The binder covers a patch of the target where a helix ends and runs into an exposed loop, beside a short stretch of sheet. The target is the UPF0102 protein HMPREF1253_1062 from Bacillota, and the binder is a nanobody. All structures and outcomes here are computed predictions, with no experimental check.

Target sequence: MNKYYGNLGEDIACNFLKNEGYEILDRNYRIINSEIDIIARDRATLVFVEVKTRNNENYGRAVEAVTDTKIKRIITGAKNYIYTKKFFDVSVRFDVIEVYLKSGKINHIKDAFSVL

Starting nanobody: QVQLQESGGGLVQAGGSLTLSCAVSGLTLSDYGMGWFRQAPGKEREFVAAINSSGLFTYYTDSVKGRFTISRDNAKNTVFLQMNSLKPEDTAVYYCAAARAGGFGRVDDPETYDYWGQGTQVTVSS

This is the structural model for those sequences.
């Protein structure tokens, strides 16, 4: 059930990004100790997206930030993707998309974190 | 006006060495990633080697890895390709190419590169 809601949230986030003019390059990119939900192109920028899915059954939860540990894992995965796909001096951005399944609300947080 | 001028090509026997140079004018080399491509008669232009704008990362096609070395000298606005252990299969016209940093593209895709040289012939005899 949680996997079903997560998959639905990622599908919604992908469609939102496409409607905003992004090109979806990859989904669920996995390496050891890392998974990146969506990898997309926004003009000349390579965008790595973390999707946070909420269903209407998760009342009272505070807005969940991406943890420092998760940030490091996403950055490691992004570096691996760039190397493996042979991207050459490309601009990089890390976004978060929050998807609220019942209302259909989407909150797109651009530049949610950066490489330190 | 941007110009890339290759030099150092020629005829060499198998097992020999050549150093290609690419003299660059009309741009600030430190803002660009640089690459070498080659084209044999009747074949498509293929990626050989690249060095990113900072000089910290180099890329090689598998067939030249361990034999070729790309380097850059930003003070002289020049890029080099040291070619060792040359084989007849390395015979081609070699092209230098420049790609502005911050664009979108892959190192081995010719469309990534904004500027191209005229090429220099390398011929490796058996």
């Amino acid at each position: 059930m949680n996997k079903y809601y997560g998959n639905l949230g990622e599908d919604i986030a992908c469609n939102f990004l496409k409607n905003e003019g992004y090109e979806i390059l990859d989904r669920n990119y996995r390496i050891i100790n890392s998974e990146i939900d969506i990898i997309a192109r926004d003009r000349a920028t390579l965008v790595f997206v973390e999707v946070k899915t909420r269903n209407n059954e998760n009342y009272g939860r505070a807005v969940e930030a991406v943890t420092d540990t998760k940030i490091k894992r996403i950055i490691t995965g992004a570096k691996n993707y760039i190397y493996t796909k042979k991207f050459f001096d490309v601009s990089v951005r890390f976004d978060v998309i929050e998807v609220y399944l019942k209302s259909g609300k989407i909150n797109h947080i651009k530049d949610a974190f950066s490489v330190l | 006006q941007v110009q890339l001028q290759e030099s150092g090509g020629g005829l060499v026997q198998a097992g020999g060495s050549l150093t290609l140079s690419c003299a660059v004018s009309g741009l600030t080399l430190s803002d660009y990633g640089m690459g070498w491509f080659r084209q044999a008669p009747g074949k498509e232009r293929e990626f050989v080697a690249a060095i990113n704008s900072s000089g910290l990362f180099t890329y090689y096609t598998d067939s030249v890895k361990g034999r070729f070395t790309i380097s850059r000298d930003n003070a002289k606005n020049t890029v080099f390709l040291q070619m060792n252990s040359l084989k007849p299969e390395d015979t081609a016209v070699y092209y230098c190419a420049a790609a502005r940093a911050g664009g979108f593209g892959r190192v081995d895709d010719p469309e990534t590169y904004d500027y191209w040289g005229q090429g220099t012939q390398v011929t490796v005899s058996s």

Residues are numbered sequentially along each chain, not by an antibody scheme. Each design makes one replacement in the incumbent, the best binder so far.

## Design 1: V107I

Does the V107I variant hold on to the target more tightly?

Prediction: Seemingly not; its grip loosens sharply. Val107 in CDR3 rests against the target's Lys86 and Phe88 and shares a backbone hydrogen bond with Lys86. Isoleucine adds just one carbon, yet no reliable complex emerges, which suggests that space here is tight.

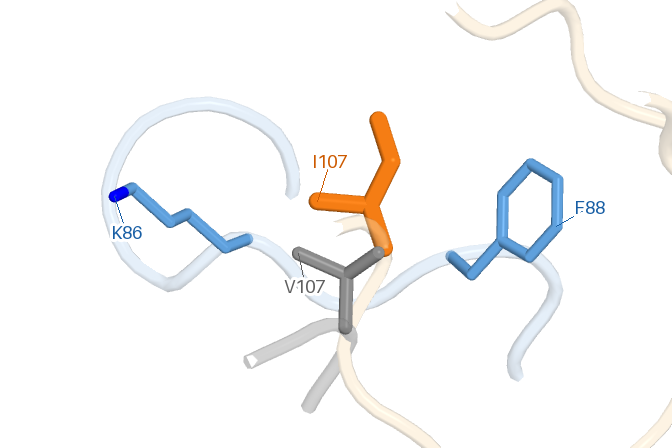
V107I near the target's Lys86 and Phe88, with the old side chain gray, the new one orange and target residues blue. These views use one predicted model apiece and draw its polar contacts as dashes; a bond that most other predictions lack is treated as absent in the text.

## Design 2: G105F

Does G105F affect how the nanobody binds?

Prediction: It seems to: binding weakens. Gly105 in CDR3 forms a backbone hydrogen bond with the target's Phe88. Phenylalanine keeps that bond but adds no packing, and may suit the loop's shape less well than flexible glycine.

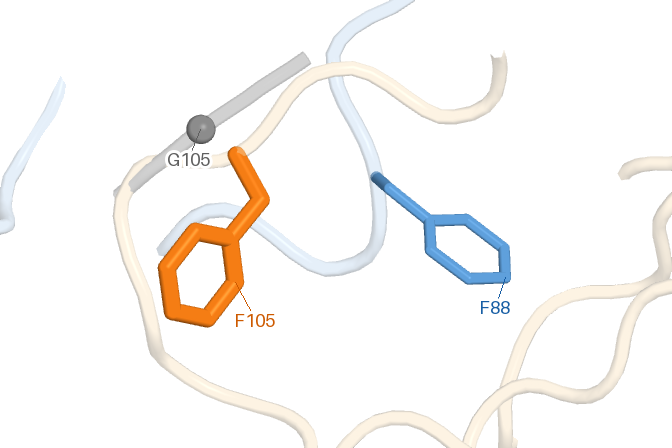
G105F beside the target's Phe88.

## Design 3: G33E

In the model, does G33E tighten or loosen the complex?

Prediction: It loosens it greatly. Gly33 in CDR1 only grazes the target's Phe88 and Asp89. Glutamate leaves the binder's placement uncertain, perhaps because it brings bulk and a negative charge next to Asp89.

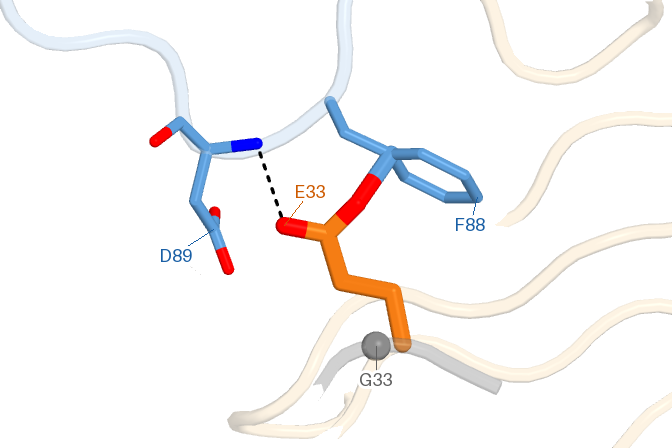
G33E near the target's Phe88 and Asp89.

## Design 4: V107E

Is V107E likely to strengthen binding?

Prediction: No, it probably weakens it severely. Glutamate could in principle pair with the target's Lys86, but no convincing complex forms. A long, charged side chain seems a poor substitute for valine's compact packing against Lys86 and Phe88.

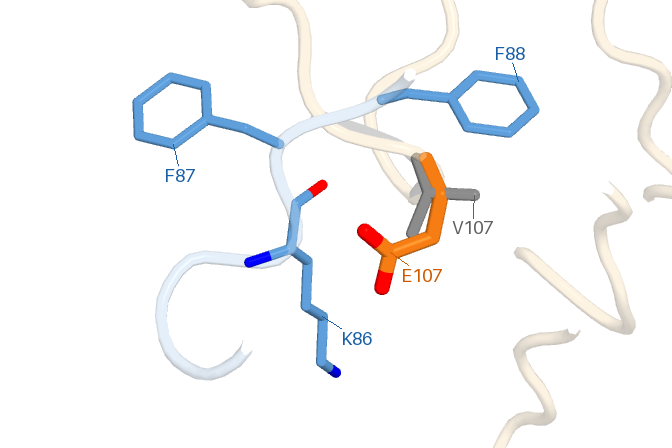
V107E laid onto the earlier design's pose, with the target's Lys86, Phe87 and Phe88.

## Design 5: G105P

Does G105P hurt binding?

Prediction: Yes, badly, and the model finds no dependable pose. Proline has no amide hydrogen and restricts the backbone, so it may disrupt the pairing that Gly105 makes with the target's Phe88.

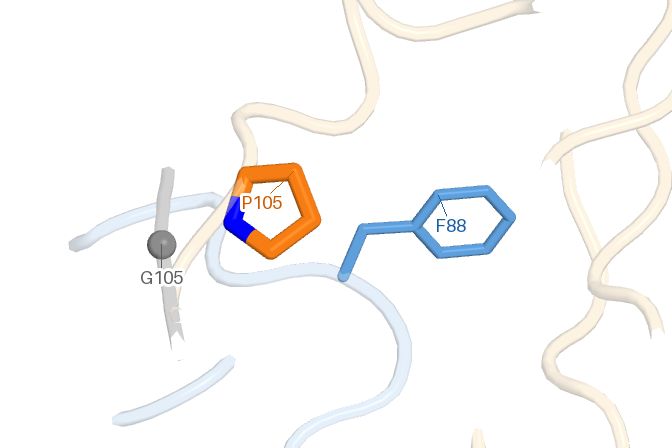
G105P beside the target's Phe88.

## Design 6: F104V

Is the F104V variant at least as good as the incumbent?

Prediction: No, it falls far short. Phe104 in CDR3 lies against the target's Arg41, Ala44, Leu46, Phe87 and Val90. With valine the binder has no clear placement, probably because the small side chain cannot span this largely nonpolar patch.

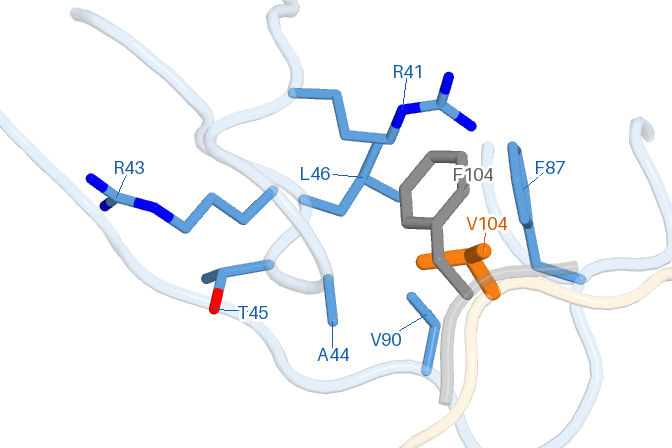
F104V among the target's Arg41, Ala44, Leu46, Phe87 and Val90.

## Design 7: R106N

Does the R106N variant grip the target more firmly?

Prediction: Seemingly not; its grip stays similar, and the incumbent remains. Arg106 in CDR3 hydrogen-bonds to the backbone of the target's Lys85 and leans on Lys86 and Phe87, whereas asparagine hardly reaches them. In CDR2, Phe57 picks up the target's Lys79 while Tyr59 leaves Phe88. The arginine's contacts appear dispensable.

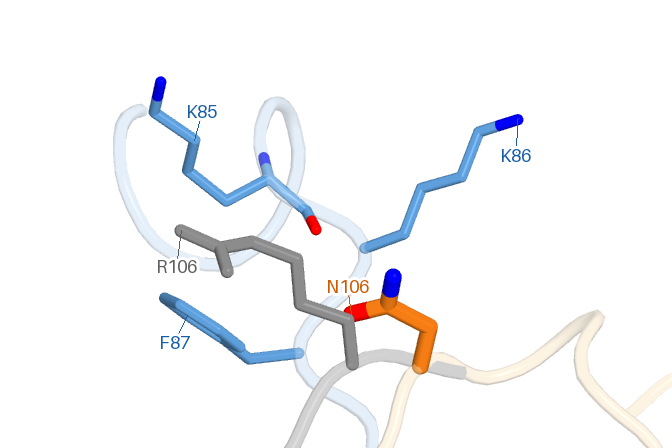
R106N near the target's Lys85, Lys86 and Phe87.

## Design 8: G33V

Does G33V change how well the nanobody binds?

Prediction: It seems to: binding weakens greatly, with no trustworthy pose. Valine is uncharged, so repulsion cannot be the whole story at position 33. Glycine may simply leave the room that the target's Phe88 and Asp89 need.

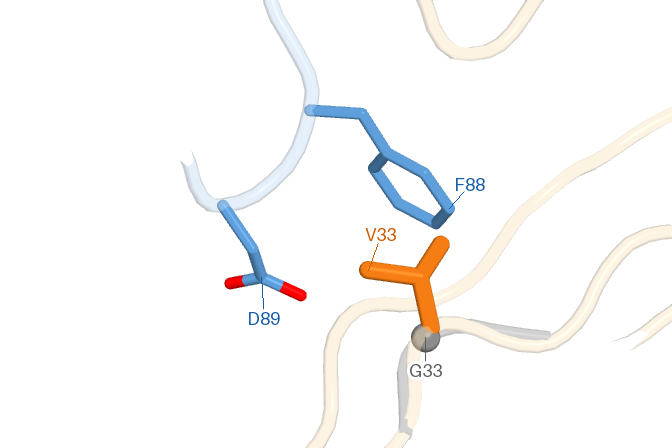
G33V laid onto the earlier design's pose, with the target's Phe88 and Asp89.

## Design 9: A101L

Does A101L tighten or loosen the modelled complex?

Prediction: It loosens it. Ala101 in CDR3 touches the target's Asp89, and leucine does the same, finding no new partner for its larger nonpolar surface. The binder's Phe57 gains contact with Lys79 and Ile82, while its Tyr59 loses Phe88. These shifts do not clearly explain the decline.

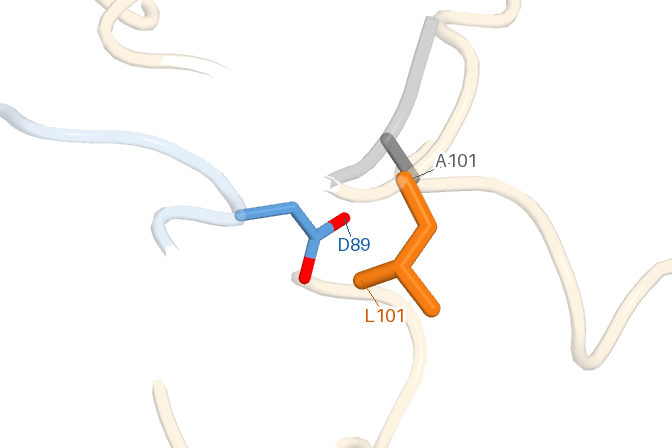
A101L beside the target's Asp89.

## Design 10: Y59W

Is Y59W likely to strengthen binding?

Prediction: Yes, likely, and this design becomes the incumbent. Tyr59 in CDR2 packs against the target's Phe88. Tryptophan keeps that contact, extends to Tyr83 and Lys86, and hydrogen-bonds to the Tyr83 backbone. The binder's Phe57 also meets Tyr83, though Arg106 gives up its bond to Lys85. The broader ring, with its NH donor, appears to link the target's helix and loop.

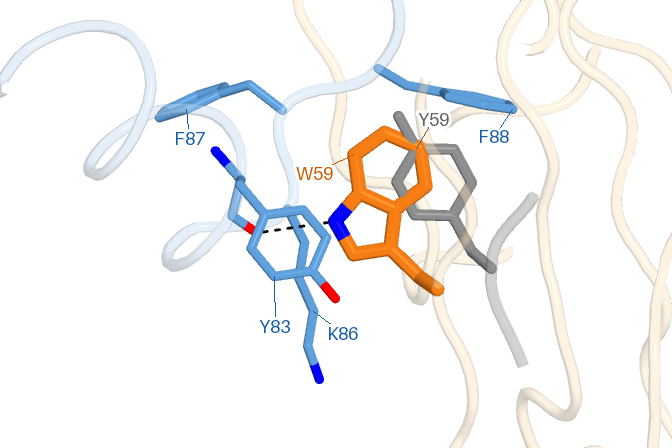
Y59W with the target's Tyr83, Lys86, Phe87 and Phe88.

## Design 11: W59L

Does W59L hurt binding?

Prediction: Yes, severely; the model cannot place the binder with confidence. Leucine is nonpolar too, but it lacks both the flat ring that covers the target's Tyr83, Lys86 and Phe88 and a hydrogen bond donor. Hydrophobicity alone seems insufficient.

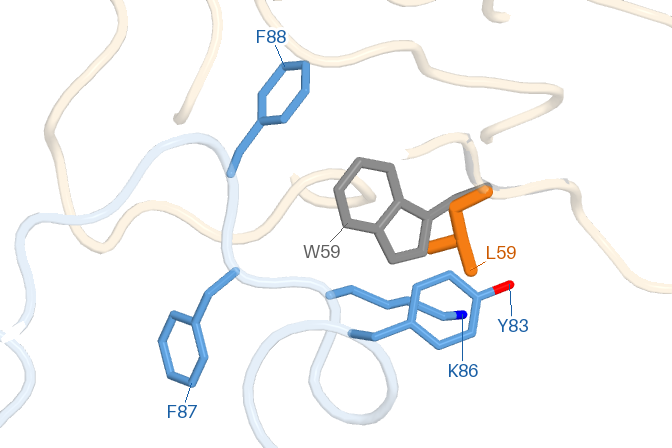
W59L laid onto the earlier design's pose, with the target's Tyr83, Lys86, Phe87 and Phe88.

## Design 12: S53P

Does the S53P variant at least match the incumbent?

Prediction: No, it falls far short. Ser53 in CDR2 hydrogen-bonds to the target's Asp89 through both backbone and side chain. Proline offers neither an amide hydrogen nor a hydroxyl, which plausibly explains why no reliable complex forms.

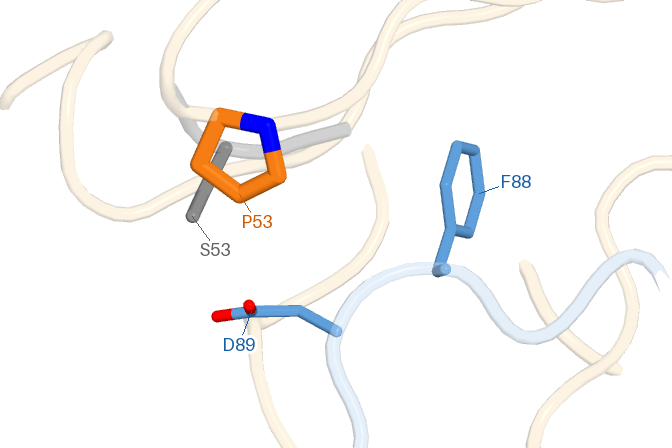
S53P near the target's Phe88 and Asp89.

## Design 13: A50R

Does the A50R variant hold the target more tightly?

Prediction: Seemingly not; its grip loosens drastically. Ala50 in CDR2 is among the residues surrounding the target's Phe88. Arginine leaves the pose unresolved, probably because its long, charged side chain crowds the space for that ring.

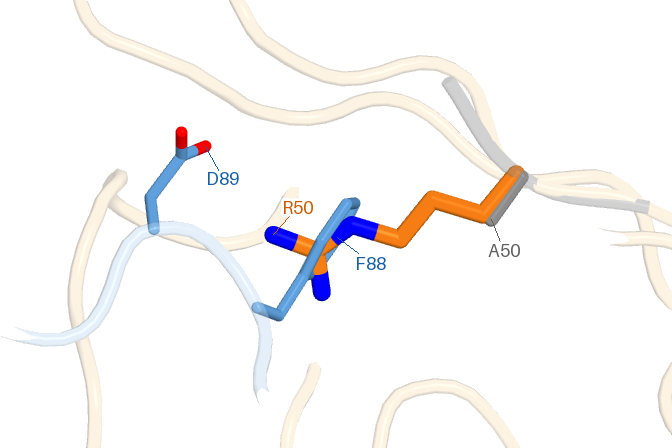
A50R laid onto the earlier design's pose, with the target's Phe88 and Asp89.

## Design 14: V107P

Does V107P affect binding?

Prediction: It seems to: binding improves, and the new incumbent carries Y59W+V107P. Proline gives up valine's backbone hydrogen bond with the target's Lys86 but still packs on Lys86 and Phe88. The binder's Gly33 gains a backbone hydrogen bond to Asp89, and Phe57 reaches Ile82. Against this, its Thr112 leaves Phe88, and Arg106 leaves Phe87 and sits near the like charge of Lys86. Proline may fit where the longer isoleucine and glutamate do not, while steadying CDR3.

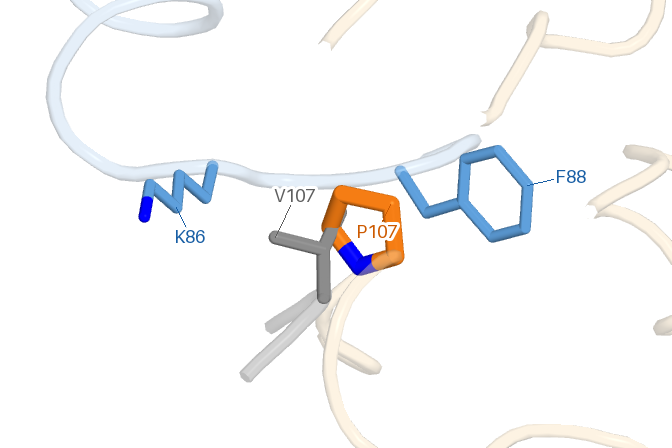
V107P with the target's Lys86 and Phe88.

## Design 15: G33F

In the model, does G33F tighten or loosen the complex?

Prediction: It loosens it greatly. The backbone of Gly33 now bonds to the target's Asp89, and with phenylalanine no credible pose remains. Charged, branched and aromatic replacements all fare alike here, pointing to a lack of room.

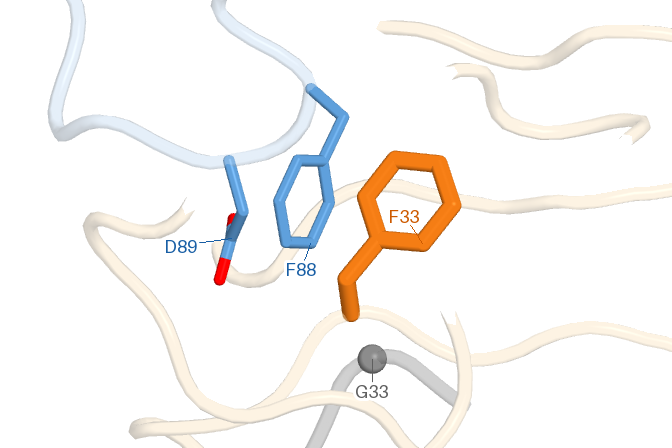
G33F near the target's Phe88 and Asp89.

## Design 16: W59Y

Is W59Y likely to strengthen binding?

Prediction: No, it probably weakens it. The restored tyrosine touches the target's Tyr83, Lys86 and Phe88, but lacks tryptophan's contact with Phe87 and its hydrogen bond to the Tyr83 backbone. The binder's Ala99 also parts from Phe88. Tryptophan thus seems to keep its advantage with Pro107 present.

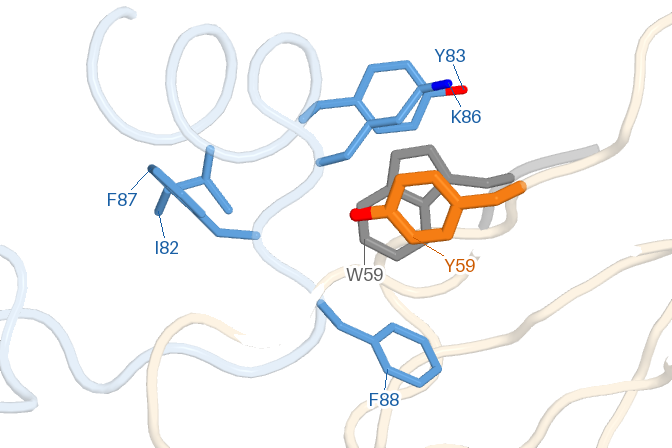
W59Y with the target's Ile82, Tyr83, Lys86, Phe87 and Phe88.

## What the target wants

The best design overall is Y59W+V107P. It is predicted to bind far better than the starting nanobody, with moderate confidence in the modelled interface.

Final nanobody: QVQLQESGGGLVQAGGSLTLSCAVSGLTLSDYGMGWFRQAPGKEREFVAAINSSGLFTWYTDSVKGRFTISRDNAKNTVFLQMNSLKPEDTAVYYCAAARAGGFGRPDDPETYDYWGQGTQVTVSS

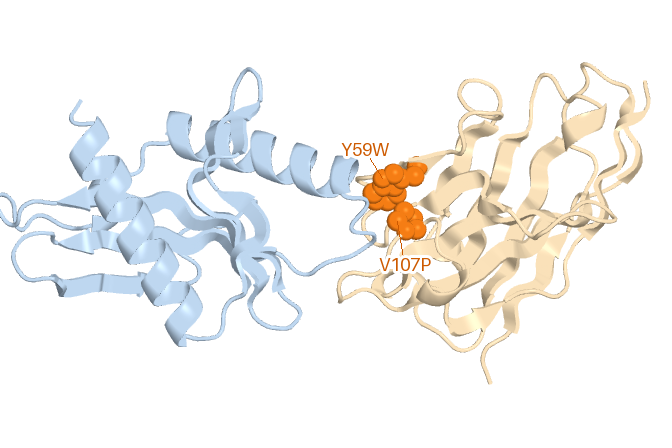
The whole final complex, with the target pale blue, the binder pale orange and the side chains that differ from the start as orange spheres.

The predictions favor a binder that closely encloses the target's Phe88, here with Ala50, Asn52, Trp59, Ala99, Pro107 and Tyr113. The target's Asp89 takes hydrogen bonds from the binder's Gly33, Ser53 and Gly102, and its Lys86 forms a salt bridge with Asp108, though not all of these partners are tested by replacement.

Large aromatic side chains are favored at two binder positions: phenylalanine at 104, over the patch around the target's Leu46, Phe87 and Val90, and tryptophan at 59, reaching Tyr83. Elsewhere the predictions favor compact residues, with glycine at 33 and 105, alanine at 50 and 101, serine at 53 and proline at 107. Position 106 tolerates asparagine in the starting design. They argue against added bulk or charge beside the target's Phe88 and Asp89, against shrinking either aromatic, and against proline at 53 or 105, where the binder's backbone bonds to the target.